A binder for the YCII-related domain-containing protein of Cellulomonas had two kinds of surface to satisfy: a helix mixing charged and small apolar side chains, and neighbouring strands offering both hydrophobic groups and a polar backbone. Covering such a site sheds water, and any polar group buried in the process needs a new partner. All structures and outcomes below were computed, and remain unverified predictions.

Target sequence: MSTTTTWTVLLYGDEASWKALDGPALEALDASHRTFVARCAADGHEILASEQLEYAATARVVRRSAGRPAAPTDGPFAETAEQLGGFYLVRTADGVALAQLVAEVLTEDADIRPSVDHSA

Starting design: MMKEKLEEILKQLNELEKRAKKYEKAAEKGEKGLEKEAEEIYKTLKKLIKEVEDLNGQPLFGFFSDKSKKDNAEGYVETLKAIVEAALARQ

Co-folded model of the target and the binder:
Amino acid sequence: MSTTTTWTVLLYGDEASWKALDGPALEALDASHRTFVARCAADGHEILASEQLEYAATARVVRRSAGRPAAPTDGPFAETAEQLGGFYLVRTADGVALAQLVAEVLTEDADIRPSVDHSA
Amino acid sequence: MMKEKLEEILKQLNELEKRAKKYEKAAEKGEKGLEKEAEEIYKTLKKLIKEVEDLNGQPLFGFFSDKSKKDNAEGYVETLKAIVEAALARQ
């Protein structure tokens, strides 16, 4: 019997490519997320929270300078090809299976990591 | 989960699925006057989503806009049915 662990699924993509998607491609993307939600329910992966984020330019960014916070600035946080687009927070007994499901069903790049266990 | 509540929700989802399919066929034929029916389907879908979320104790569709739910209610009904069926199998 496996205990459950909370995993964060961080989804990344190229914002220009997302902005260029036409109606059928947007529906296909949406359908992939509906499939993921249904498969999580079927496979015992409990979605605790999820959000699609606005584009990175809408972010407020806080950085530290000489140990002190600078005034918040606009995004993006990092000048990278891929930007964080959303997340799922998932409780599961099998994070490897969760990652395989993400790869099978979703089309975004993903960084999938377990929460630190503070109870020990 | 309360099995009886899940069974009632599934019954309503099956009825909504039939209603949504009938609407889609009428819309494909170019029938007019469907705006009120589309709105009623959407309202029923939102109610059922909330009922399932209340039973789960957490949100299910954080990635999904009200526009997407309205434009493709049948897809959301199918997804919600899968969620409820999985929950029933675990009772």

This 91-residue minibinder laid a loop against the target's strands and helix, while its third helix ran past target Arg34. Each variant was made from, and compared with, the best design so far, called the reference. Mutations always refer to the binder.

## Phe63Glu

In the Phe63Glu variant, the binder's predicted hold on the target was far weaker. Phe63, in the loop, had nestled among target Leu11, His33, Ser50, Glu51, Gln52, Gly86, Phe87 and Tyr88. With glutamate, no reliable bound arrangement emerged, probably because a charge was costly to bury in place of a ring.

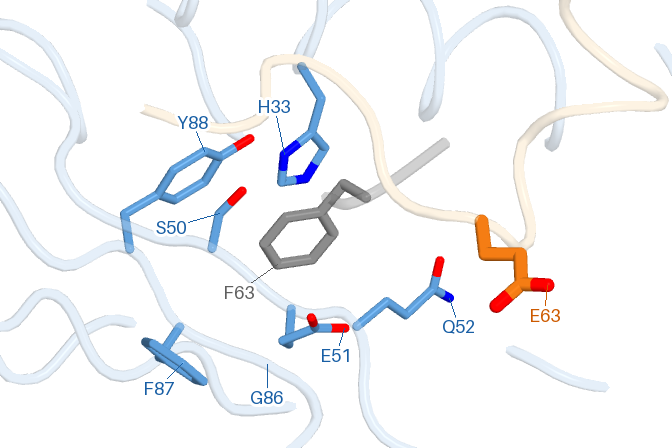
Phe63Glu overlaid on the earlier pose near His33, Phe87 and Tyr88, with the old side chain gray, the new one orange and target residues blue. Throughout, dashed lines are the polar contacts of just the one model drawn; the description keeps to bonds found in a majority of the models.

## Phe63Trp

Carrying Phe63Trp, the modelled complex appeared about as stable as the reference. Tryptophan kept the same neighbours and added hydrogen bonds to the backbone of target Glu51 and Phe87. The pocket seemed to accept a larger ring without rewarding it, and Phe63 stayed.

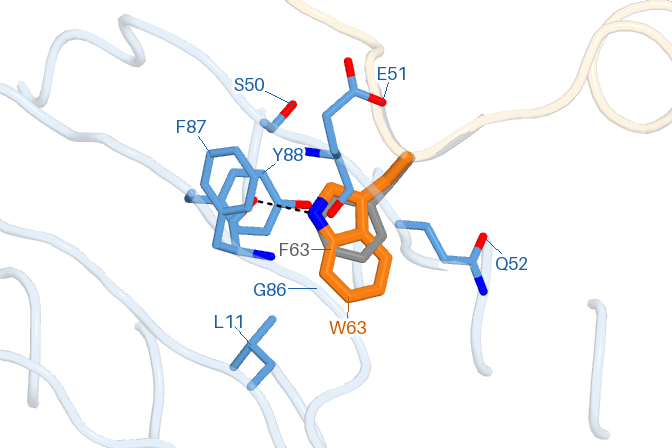
Phe63Trp with target Leu11, Glu51, Phe87 and Tyr88.

## Tyr76Phe

Predicted binding after Tyr76Phe was stronger, and this variant became the reference. Both rings, on the third helix, lay against target Arg34, while binder Phe61 gained contact with target Val37. Removing a hydroxyl that had no evident partner on the target may have lowered the cost of shedding water.

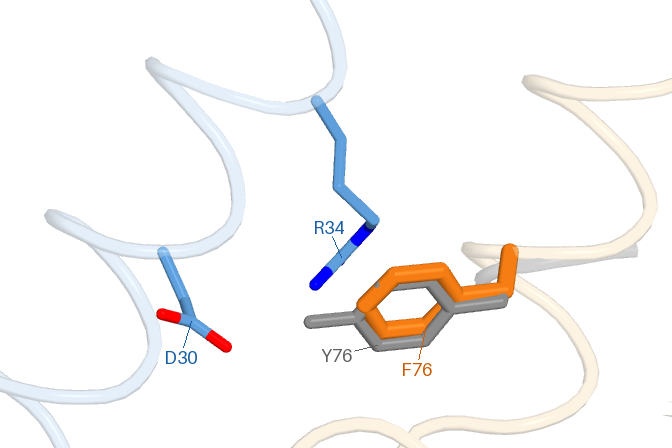
Tyr76Phe with target Asp30 and Arg34.

## Asn72Ile

With Asn72Ile, the computed hold on the target was much weaker. In the reference, this third-helix asparagine only grazed target Glu27, Asp30 and Arg34, yet isoleucine left the binder without a credible placement. Such light contacts hardly explained the loss, although a branched hydrocarbon may have suited these charged neighbours poorly.

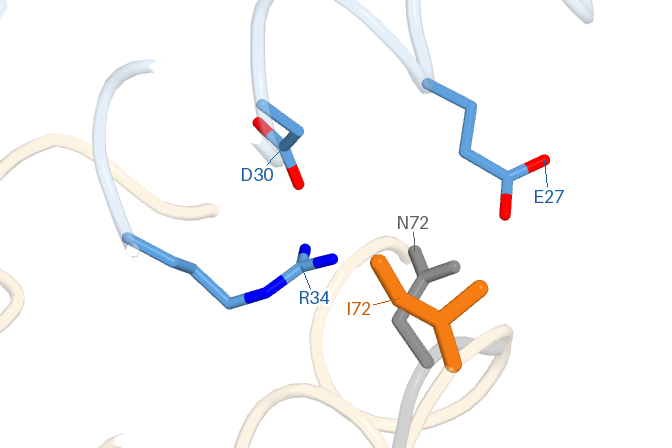
Asn72Ile overlaid on the earlier pose, with target Glu27, Asp30 and Arg34.

## Gly75Glu

Carrying Gly75Glu, the complex was predicted to be far more stable, and the mutation joined Tyr76Phe in the reference. Glycine in the third helix had scarcely reached target Arg34; glutamate lay along it and formed a salt bridge. Elsewhere, binder Asn56 and Pro59 gained hydrogen bonds to the backbone of target Leu48 and Ser50, respectively, and binder Gln58 shifted from Leu48 to Ala49. Charge pairing, loop adjustment and glutamate's greater helix propensity could all have contributed.

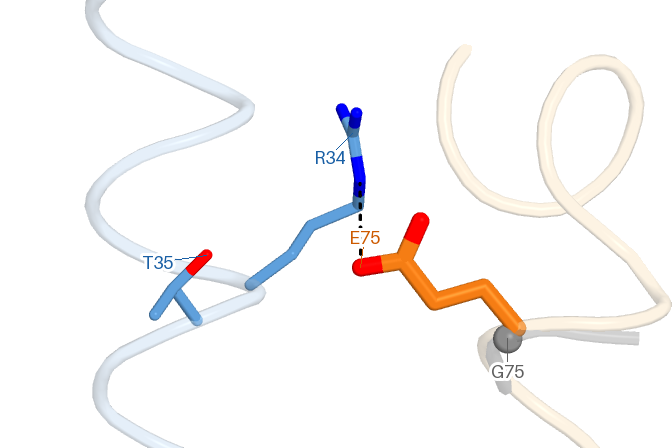
Gly75Glu with target Arg34 and Thr35, the old binder overlaid on the new pose.

## Phe76Tyr

Binding after Phe76Tyr was expected to be weaker. The ring still rested on target Arg34, but restoring the hydroxyl brought no new bond. This reversal supported the earlier preference for phenylalanine, now with Glu75 alongside.

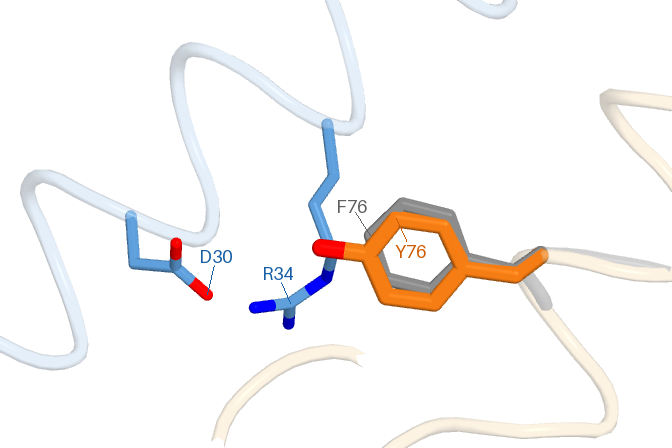
Phe76Tyr with target Asp30 and Arg34.

## Phe63Tyr

In the Phe63Tyr variant, the modelled hold was essentially unchanged, and the reference stood. Tyrosine hydrogen-bonded to the backbone of target Gly86 but gave up packing against Ser50 and Phe87, while binder Leu60 and Gly62 lost their hydrogen bonds to Ser50. Gain and loss may have cancelled.

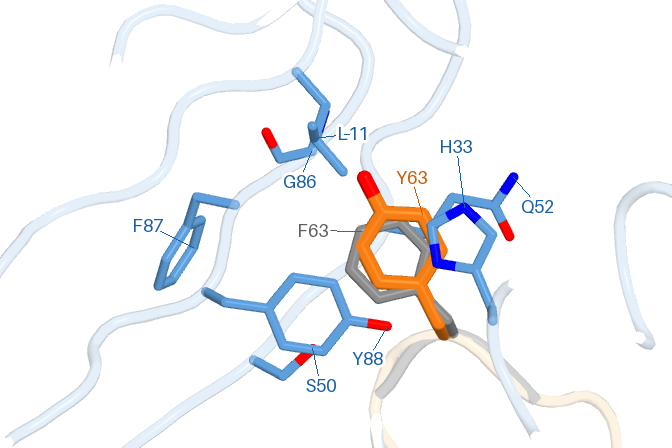
Phe63Tyr with target Ser50, Gly86, Phe87 and Tyr88.

## Phe76Ile

With Phe76Ile, the computed complex appeared less stable than the reference. Isoleucine still touched target Arg34, but the backbone hydrogen bond between binder Gly62 and target Gln52 disappeared. Hydrophobicity alone seemed insufficient; a flat ring without a hydroxyl probably fitted the arginine best.

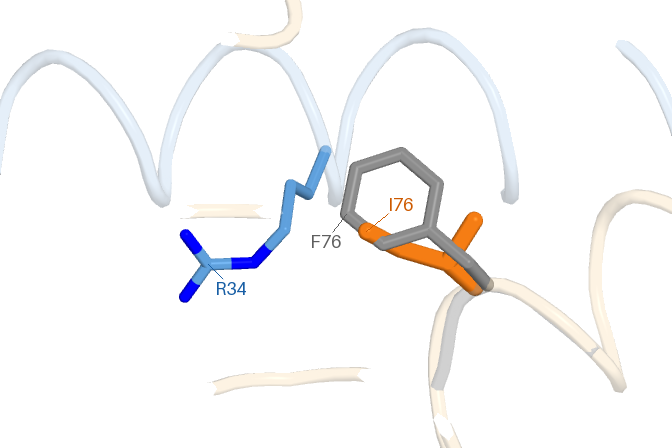
Phe76Ile with target Arg34.

## Asn56Leu

Predicted binding after Asn56Leu was weaker. Asn56, in the second helix, had hydrogen-bonded to the backbone of target Leu48, whereas leucine merely brushed Glu46. Binder Gln58 moved from target Ala49 towards Glu46 and Ile47, and Pro59 lost its backbone bond with Ser50. The amide had apparently helped align the loop with the strand.

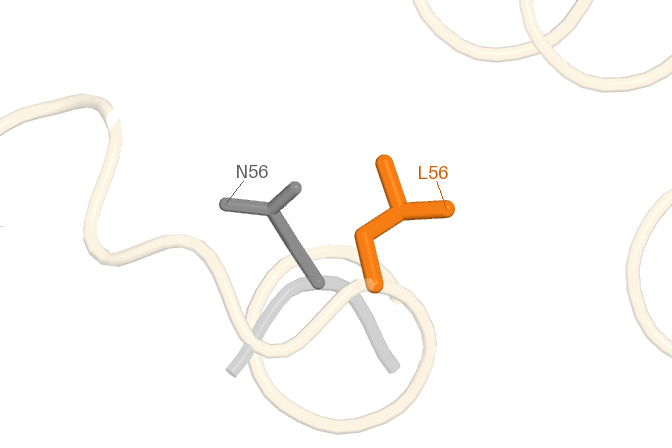
Asn56Leu, the old binder overlaid on the new pose, with no target residue near enough to draw.

## Leu60Met

The Leu60Met variant was predicted to hold the target about equally well, and was not adopted. Leu60, in the loop, had rested against target Ile47 and Leu48 while its backbone hydrogen-bonded to Ser50. Methionine lost that packing, and binder Phe61 left target Val37, but the hydrogen bond survived. Loop position perhaps mattered more than these side-chain contacts.

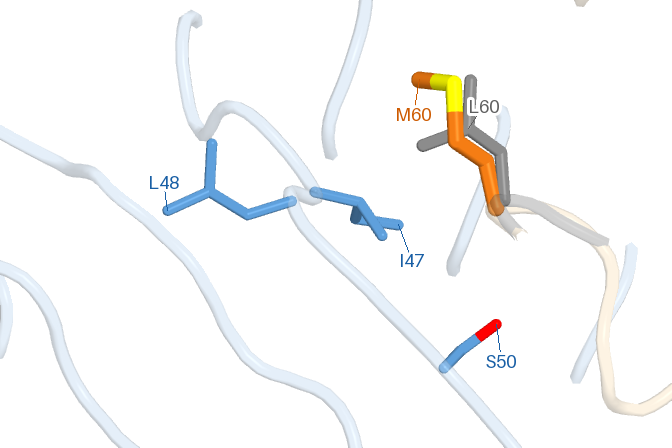
Leu60Met with target Ile47, Leu48 and Ser50.

## Leu60Tyr

Carrying Leu60Tyr, the modelled complex appeared less stable. Tyrosine met target Val37 instead of Ile47 and Leu48, and the backbone bond to Ser50 was lost. Binder Asn56 and Pro59 also lost their bonds to the target backbone, suggesting that the bulky ring displaced the loop.

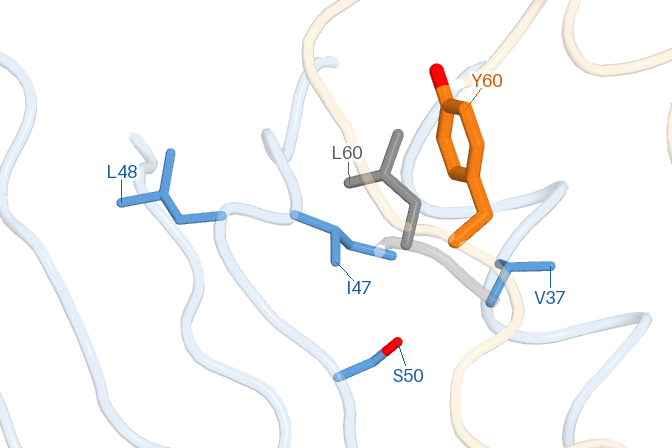
Leu60Tyr with target Val37, Ile47, Leu48 and Ser50.

## Gly62Ile

Binding after Gly62Ile was computed to be far weaker. The backbone of this loop glycine had hydrogen-bonded to target Ser50 and Gln52; with isoleucine, no dependable complex was found. Glycine permits close approach and unusual backbone angles, either of which a branched side chain could have prevented.

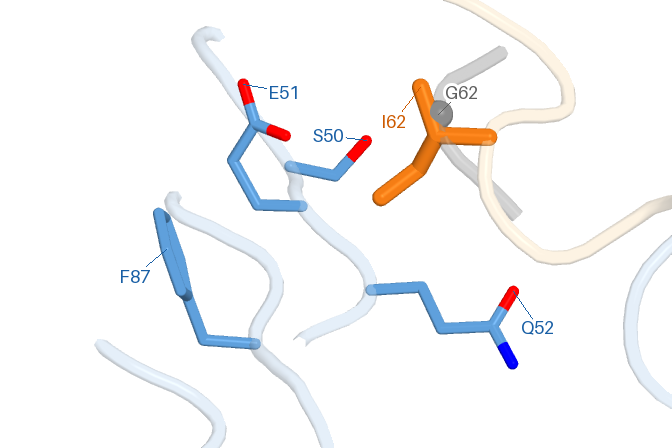
Gly62Ile with target Ser50, Glu51, Gln52 and Phe87.

## Gln58Phe

In the Gln58Phe variant, the expected hold on the target was about the same. Glutamine in the loop had touched target Ala49, and phenylalanine reached Glu51 and Phe87 as well. The wider contact brought no clear benefit, so Gln58 remained.

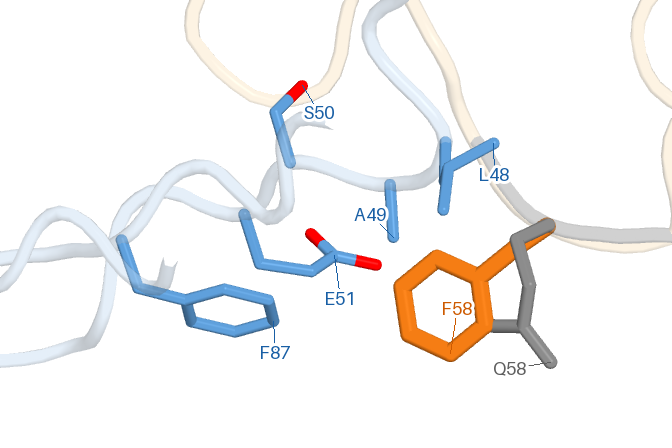
Gln58Phe with target Ala49, Glu51 and Phe87.

## Asn56Met

Carrying Asn56Met, the complex was predicted to be much less stable. Methionine forfeited the hydrogen bond to target Leu48 and found no lasting contact. As with leucine, binder Gln58 drifted towards target Glu46 and Pro59 lost its backbone bond with Ser50. Both results pointed to a role for the amide, though the contacts did not explain the larger penalty here.

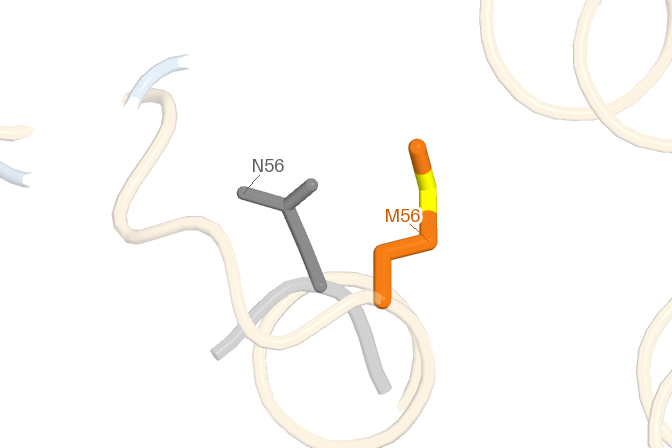
Asn56Met, the old binder overlaid on the new pose, with no target residue within drawing range.

## Glu75Asp

Modelled binding after Glu75Asp was about the same, and Glu75 was kept. The shorter aspartate no longer lay along target Arg34 but preserved the salt bridge, while binder Phe64 gained contact with target Asp30. Charge seemed to count for more than length.

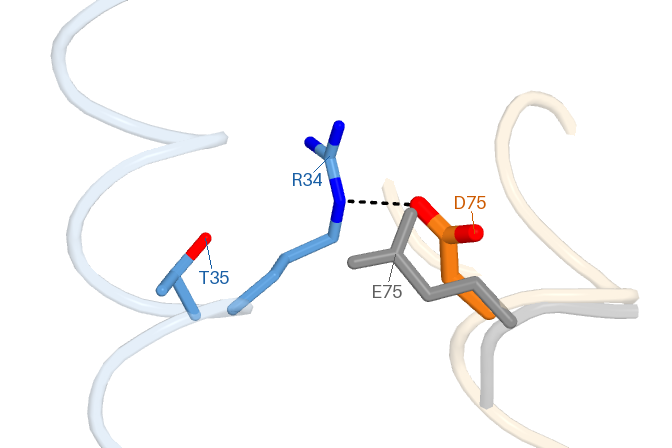
Glu75Asp with target Arg34 and Thr35.

## Glu75Trp

With Glu75Trp, the predicted hold was weaker. Tryptophan covered target Arg34 and Ala38 but could not form the salt bridge, and binder Thr79 lost contact with target Val37. Added surface apparently failed to replace the charge pair.

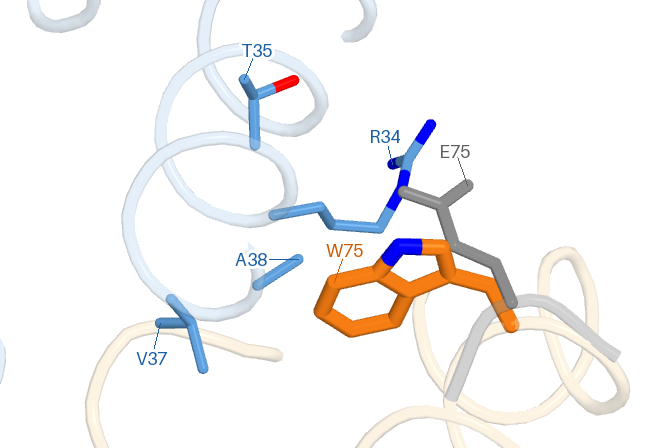
Glu75Trp with target Arg34, Val37 and Ala38.

## Leu60Ala

Carrying Leu60Ala, the computed complex appeared far less stable. Alanine touched target Val37 and Ile47, but lost Leu48 and the backbone bond to Ser50. Binder Asn56 released target Leu48, and Pro59 traded its bond with the Ser50 backbone for another to that residue. A methyl group was probably too small to keep the loop seated.

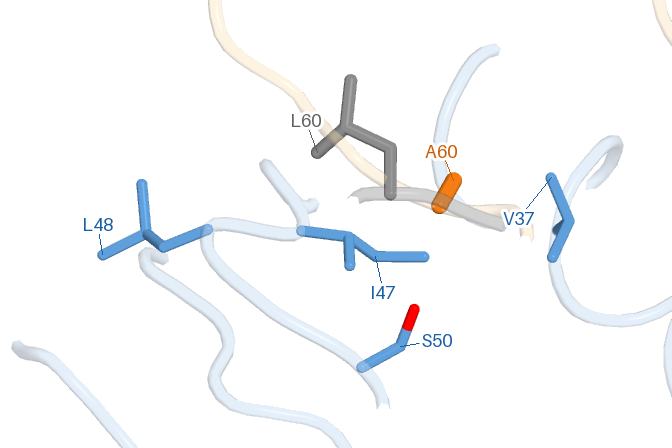
Leu60Ala with target Val37, Ile47, Leu48 and Ser50.

## Leu60Glu

Predicted binding after Leu60Glu was far weaker. Glutamate kept contact with target Ile47 but lost Leu48 and the Ser50 bond, and binder Asn56 and Pro59 again lost their bonds to the target backbone. A new hydrogen bond from binder Asn72 to target Glu27 did not compensate. Charge was probably unwelcome on this apolar patch.

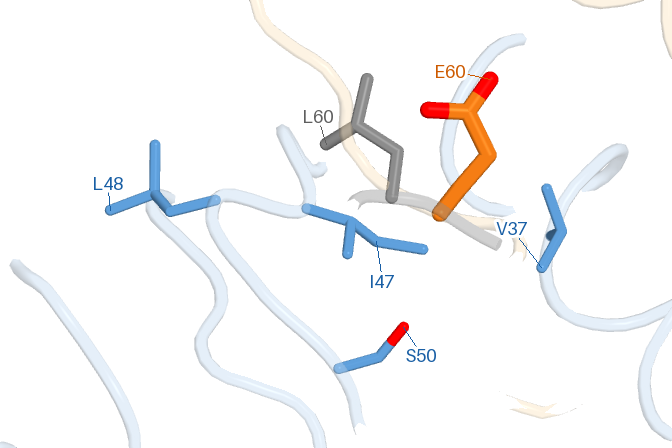
Leu60Glu with target Val37, Ile47, Leu48 and Ser50.

## The resulting design

The best design overall carried Tyr76Phe and Gly75Glu. It had a confidently modelled interface and was predicted to bind far more strongly than the starting design.

Final sequence: MMKEKLEEILKQLNELEKRAKKYEKAAEKGEKGLEKEAEEIYKTLKKLIKEVEDLNGQPLFGFFSDKSKKDNAEEFVETLKAIVEAALARQ

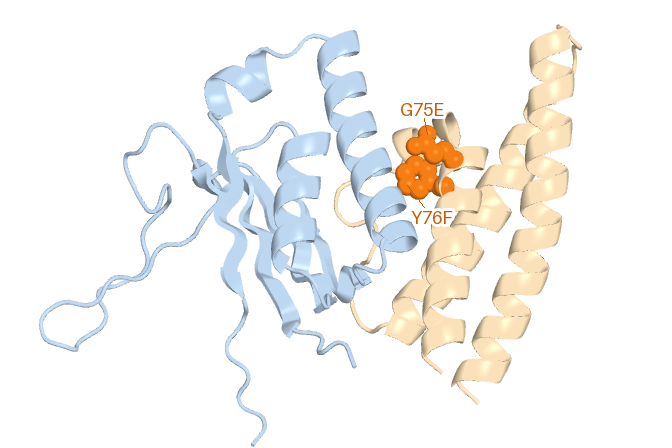
The final complex, with the target pale blue, the binder pale orange and the side chains changed from the start as orange spheres.

Along the target's strands, the predictions favored a closely fitted binder loop: an aromatic ring at 63 in the pocket containing target Leu11 and Tyr88, glycine at 62, and leucine or methionine at 60, with Asn56 bonding to the backbone of target Leu48. Around target Arg34, they favored an acidic residue at binder position 75, phenylalanine at 76 and the polar asparagine at 72.

They disfavored negative charge at 60 or 63, alanine or tyrosine at 60, isoleucine at 62, 72 or 76, a ring hydroxyl at 76, and hydrophobic replacements for Asn56 or Glu75. Extra contacts at 58 or 63 earned no clear predicted gain, so the priorities were keeping the loop aligned and giving target Arg34 both a counter-charge and a ring.